# Side-chain changes in a nanobody against a LysM domain-containing protein

The starting design is a 120-residue nanobody (VHH) modelled against a LysM domain-containing protein from Pseudonocardiaceae. Both chains are numbered sequentially.

Target: RQAPPAPAQQSAPVQQQQQQRSAPVQQQAAPAPVVVALPSSNPAGDYEIKAGDSLSKIADELKVEGGWAKLHELNKDFIPNADLIMPGMKIATK

Starting design: QVQLQESGGGLVQPGGSLRLSCTASESISNLYMVGWYRQISGKERELVARIYSEGGPTDYSDSVKGRFTITRDNTKNTVYLQMNSLKRGDTAVYYCNAYKRIPGAFLQIWGQGTQVTVSS

Modelled complex:
Amino acid sequence: RQAPPAPAQQSAPVQQQQQQRSAPVQQQAAPAPVVVALPSSNPAGDYEIKAGDSLSKIADELKVEGGWAKLHELNKDFIPNADLIMPGMKIATK
Amino acid sequence: QVQLQESGGGLVQPGGSLRLSCTASESISNLYMVGWYRQISGKERELVARIYSEGGPTDYSDSVKGRFTITRDNTKNTVYLQMNSLKRGDTAVYYCNAYKRIPGAFLQIWGQGTQVTVSS
């Protein structure tokens, strides 16, 4: 067995030893990354997404009754995540 | 795997300023979109600001327009949220969020959050 270079080992479980060091007490782990399906254009789309758009902004600009939630509902088969839209896609607004 | 690390939160008086930083474990030019969300106690998480890596513009919620500015510094691999004219209603946990394009999908990544408290 190699001397633990700095290491290495397994020196791990000795709670008592002064790890006390402020070994990084993990802050609450960040959530695991999530795989999100790509959005796509709605064939019935009447509005082209521009850079910087959000469903909320579009709903406000076009005065969509029901707001962004209505826009998401109209495009539910094409926009799996309401926050994830891409410039150039077409969405239905009515 | 891509990780996001927030910093810069803290306690500040009304009218004060803070700058939040979000540093990614890989180049931010490889991320589709980086942004900040916040969760005010008792409310759902809401968008604050975001910036698109593909030469895209910025987007701000109405509640922070004119007071907050999102920028990025590719050389430091960091996205900043400059928060000015802070109000008690801005008290929240602020989360960095990003999307990375992967084959056939996006990978959505969140940081752990940093607390901002606006109080006299």

The binder's CDR3 pairs backbone to backbone with the target's Val34–Val36 strand and reaches target Leu38, Leu84 and Met86. CDR1 and nearby side chains meet the target's Asp83–Ile85 loop, while CDR2 lies against target Ala51–Asp53 and Lys57.

All structures and effects on binding are computed from predicted interfaces, not measured. Each candidate modifies the incumbent, the best design so far, and is compared with it.

## 1. Y99I

Y99I, in CDR3, is computed to be unfavorable. Binder Tyr99 hydrogen-bonds to target Asn81 and packs against Leu84. Isoleucine is shorter and has no hydroxyl, but the candidate cannot be placed reliably, leaving the cause uncertain.

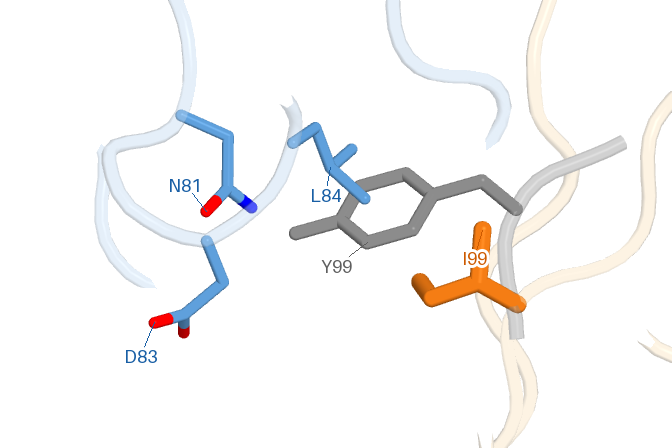
Y99I near target Asn81, Asp83 and Leu84, with the old side chain gray, the new one orange and target residues blue. In every panel, a dashed line is a polar contact in that particular model; some don't hold up in repeat predictions, and the text doesn't count them.

## 2. M33H

M33H, in CDR1, scores level with the incumbent and is not kept. Methionine grazes target Asp83, whereas histidine hydrogen-bonds to its backbone. Binder Arg50 loses its own bond to that backbone and Pro57 leaves target Ala51, possibly cancelling the gain.

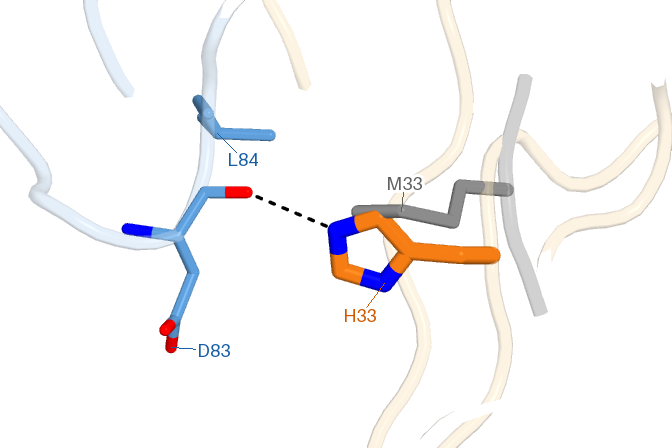
M33H beside target Asp83 and Leu84.

## 3. G104K

G104K, in CDR3, is computed to be neutral, so the incumbent stays. Lysine, like glycine, only brushes target Leu38, suggesting that the added side chain finds no partner. Binder Asp59 also stops packing against target Lys57.

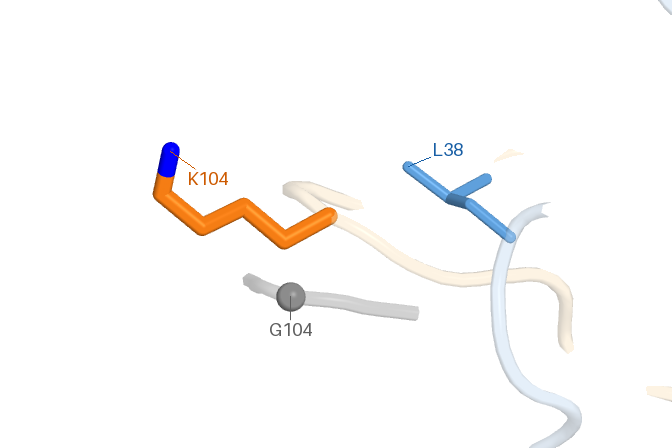
G104K near target Leu38.

## 4. Y32E and A105F

Together, Y32E in CDR1 and A105F in CDR3 score below the incumbent. The first trades a tyrosine that packs on target Leu84 and bonds to the Ile85 backbone for a carboxylate. The second adds bulk where alanine skims target Val35, Val36 and Leu38. The placement is unreliable, and either change could be responsible.

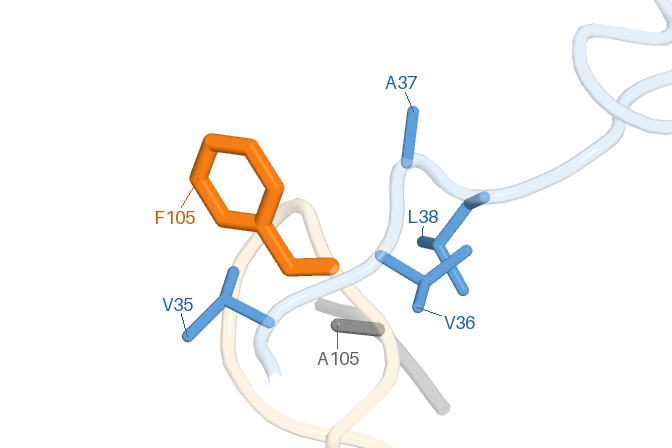
A105F beside target Val35, Val36, Ala37 and Leu38.

## 5. Y52W, A105G, L107F and Q108E

The combination of Y52W, A105G, L107F and Q108E is computed to be unfavorable. In the incumbent, binder Tyr52 rests on target Gly52, Leu107 on target Pro33 and Val35, and Gln108 pairs with target Val34. The candidate enlarges two side chains, loosens CDR3 and adds a charge, but yields no dependable pose to separate these effects.

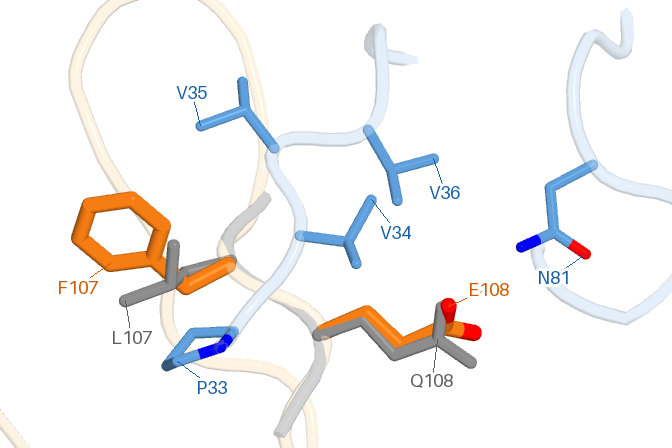
Q108E and L107F, laid onto the earlier design's pose, near target Pro33–Val36 and Asn81.

## 6. Y52F

Y52F, in CDR2, scores above the incumbent and replaces it. The ring still packs on target Gly52, while the hydrogen bond to the Asp53 backbone disappears. That bond seems dispensable, although the contacts do not explain the gain.

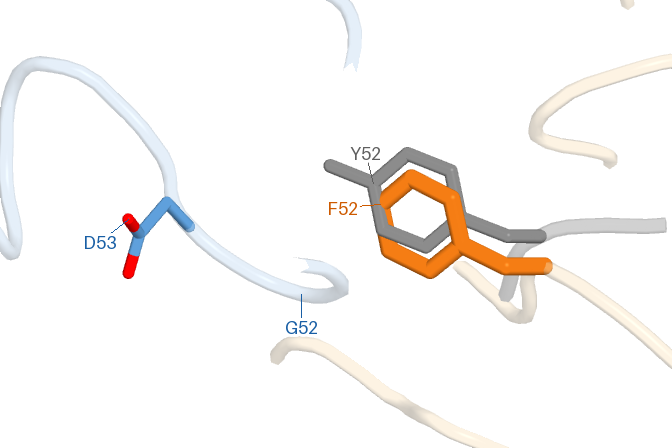
Y52F beside target Gly52 and Asp53.

## 7. M33W, P57Y, Y99L and G104S

M33W, P57Y, Y99L and G104S are jointly computed to be favorable, and all carry forward. Binder Trp33 covers target Asp83 and Leu84, where the incumbent's methionine packs only on Leu84. Binder Tyr57 inherits proline's contacts with target Ala51 and Gly52, which Phe52 now leaves. Leu99 keeps target Leu84 without the Asn81 bond, and Ser104 remains peripheral. Broader aromatic packing may help, but no single change can be credited.

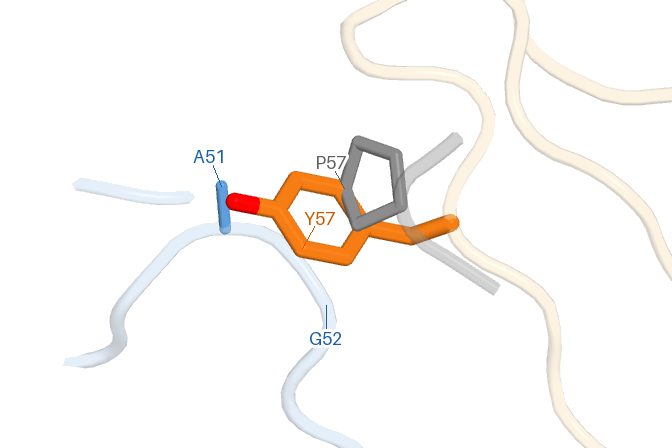
P57Y against target Ala51 and Gly52.

## 8. I102R, S104G, A105G and Q108S

With I102R, S104G, A105G and Q108S, all in CDR3, the candidate scores far below the incumbent. Of the residues replaced, only Gln108 engages the target firmly, pairing with Val34 and packing on Val36. No credible pose emerges; adjacent glycines may make the loop too flexible, though this is not isolated.

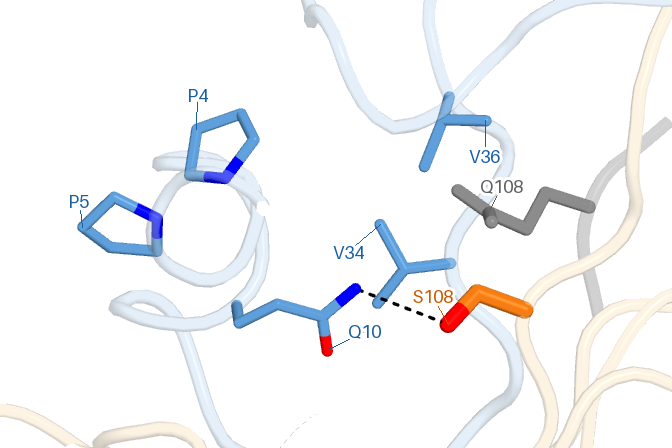
Q108S with target Pro4, Pro5, Gln10, Val34 and Val36.

## 9. A105K

A105K is computed to be strongly unfavorable. Lysine packs on target Val35, which alanine only skims, but binder Arg101 loses target Leu38 and binder Gln112 loses a bond to the target's Gln28 backbone. A long, charged side chain probably sits poorly against this nonpolar stretch.

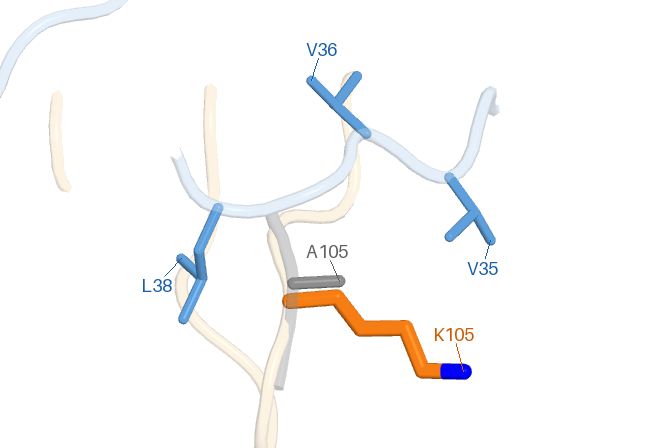
A105K beside target Val35, Val36 and Leu38.

## 10. L107I

L107I scores below the incumbent. This CDR3 side chain switches its packing from target Pro33 to Val35. Both residues are hydrophobic, so shape is the likely cause: isoleucine branches closer to the backbone.

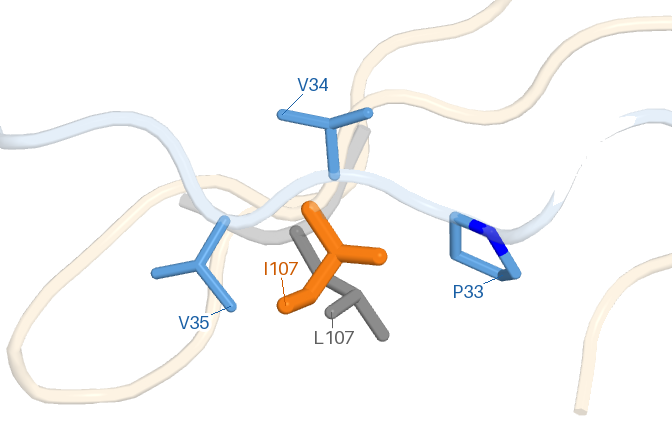
L107I along target Pro33, Val34 and Val35.

## 11. D59W

For D59W, in CDR2, the computed effect is strongly unfavorable. The incumbent's aspartate lies loosely near target Ser54 and Lys57; tryptophan instead packs on target Gln2. The pose shifts, and binder Thr58 loses its backbone bond to target Lys57, with new packing elsewhere failing to compensate. A small acid plausibly suits the neighboring lysine better.

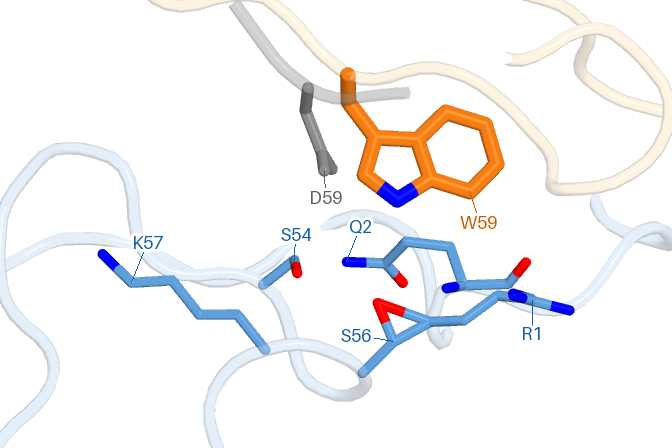
D59W with target Arg1, Gln2, Ser54, Ser56 and Lys57.

## 12. W33Y and L99I

W33Y with L99I scores above the incumbent, and both are retained. Both positions still pack on target Leu84, though Tyr33 gives up Asp83 and binder Tyr32 leaves Leu84. Binder Phe106 gains target Pro39 and Gln108 gains packing on target Val34, suggesting a better-seated CDR3. Ile99 was unfavorable alone in candidate 1, so its effect apparently depends on its neighbors.

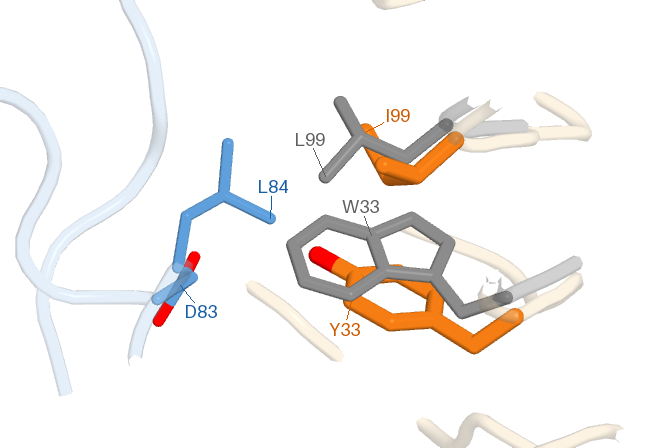
W33Y and L99I around target Asp83 and Leu84.

## 13. Y57G

Y57G is computed to be unfavorable. Glycine makes no lasting contact where tyrosine covers target Ala51 and Gly52. These small residues probably need the binder to supply the packing surface.

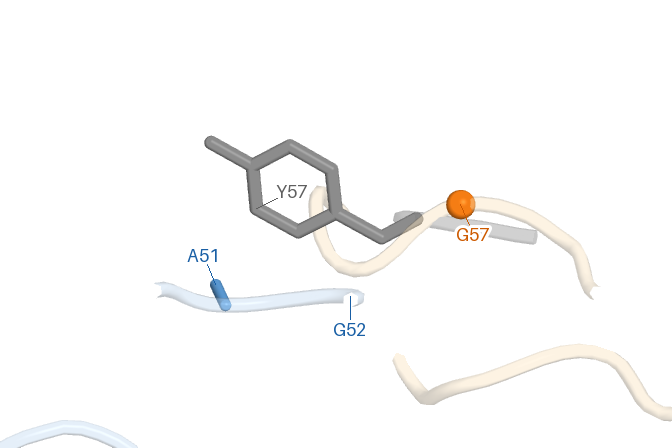
Y57G near target Ala51 and Gly52.

## 14. Y32W and R101F

The pair Y32W and R101F scores far below the incumbent. Binder Trp32 loses tyrosine's bond to the target's Ile85 backbone and only grazes that loop. Phe101 packs on target Met86, which arginine merely brushes, and Gln112 gains target Ala29. The added packing apparently cannot offset the cost, whichever change causes it.

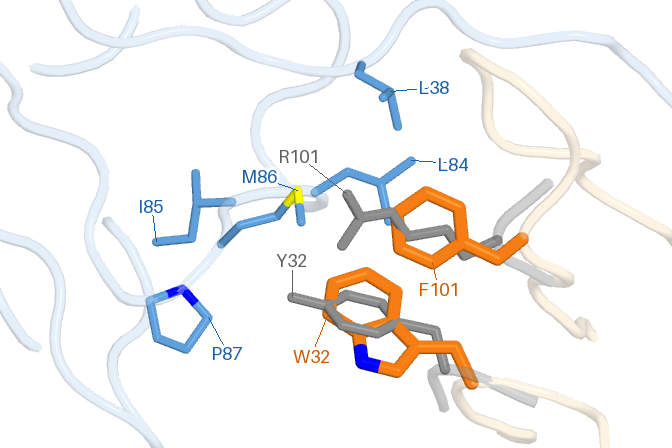
Y32W and R101F with target Leu38 and Leu84–Pro87.

## 15. I99D, R101H, S104N and Q108K

Combining I99D, R101H, S104N and Q108K is computed to be strongly unfavorable. Binder Asp99 largely loses target Leu84, although Tyr32 regains it. His101 and Asn104 make only glancing contact with target Leu38, while Lys108 preserves the Val34 pairing and adds Val36. A carboxylate beside the nonpolar Leu84 is a plausible but unisolated cause.

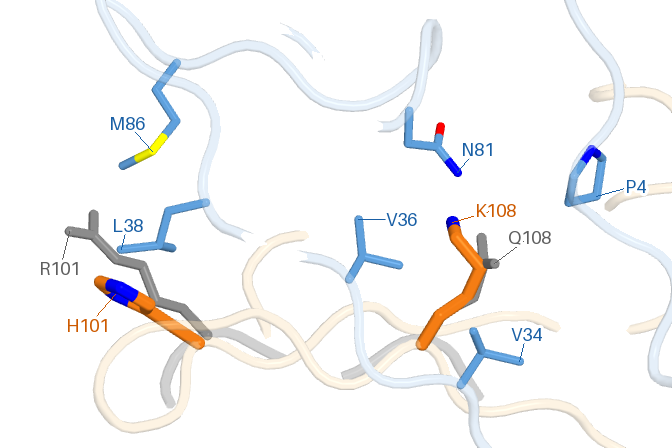
Q108K and R101H with target Val34, Val36, Leu38, Asn81 and Met86.

## 16. Y32R

Y32R scores far below the incumbent. Arginine keeps the hydrogen bond to the target's Ile85 backbone, so the contacts do not account for the drop. Tyrosine's rigid, uncharged ring may matter beyond that bond.

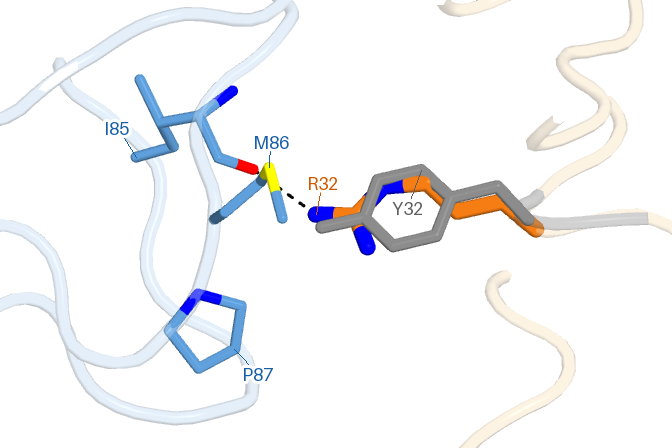
Y32R beside target Ile85, Met86 and Pro87.

## Final design and target preferences

Candidate 12 is the best overall, carrying M33Y, Y52F, P57Y, Y99I and G104S. It scores far above the starting design, with a confidently predicted interface.

Final design: QVQLQESGGGLVQPGGSLRLSCTASESISNLYYVGWYRQISGKERELVARIFSEGGYTDYSDSVKGRFTITRDNTKNTVYLQMNSLKRGDTAVYYCNAIKRIPSAFLQIWGQGTQVTVSS

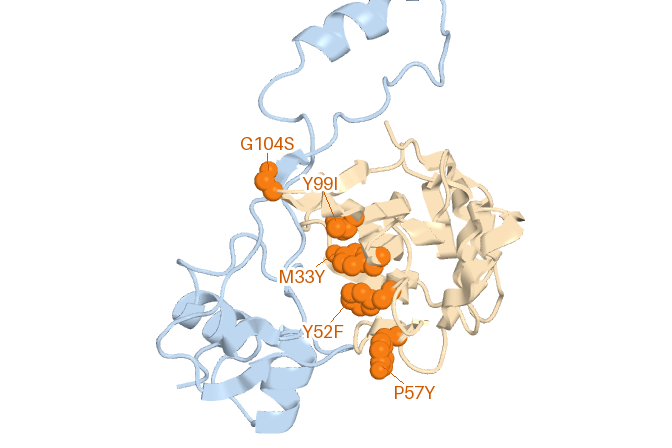
The final complex, with the target pale blue, the binder pale orange and side chains that differ from the start as orange spheres.

The predictions favor a CDR3 that pairs with the target's Val34–Val36 strand through the backbones of binder Phe106 and Gln108. Phe106 also bridges target Leu38, Pro39, Leu84 and Met86, though it is never varied. Leucine is preferred to isoleucine at binder position 107, and alanine is the best residue tried at 105.

Around target Leu84, they favor an aromatic at binder position 33 together with an aliphatic at 99. Binder Tyr32, Tyr37 and Arg50 supply hydrogen bonds to the same loop. In CDR2, they favor Phe52, a packing ring at 57 over target Ala51 and Gly52, and a small acid at 59 near target Lys57.

They disfavor positive charge at binder positions 32 and 105, bulk at 59 and glycine at 57. An extra contact alone is a poor guide, since several candidates gain one and still score lower.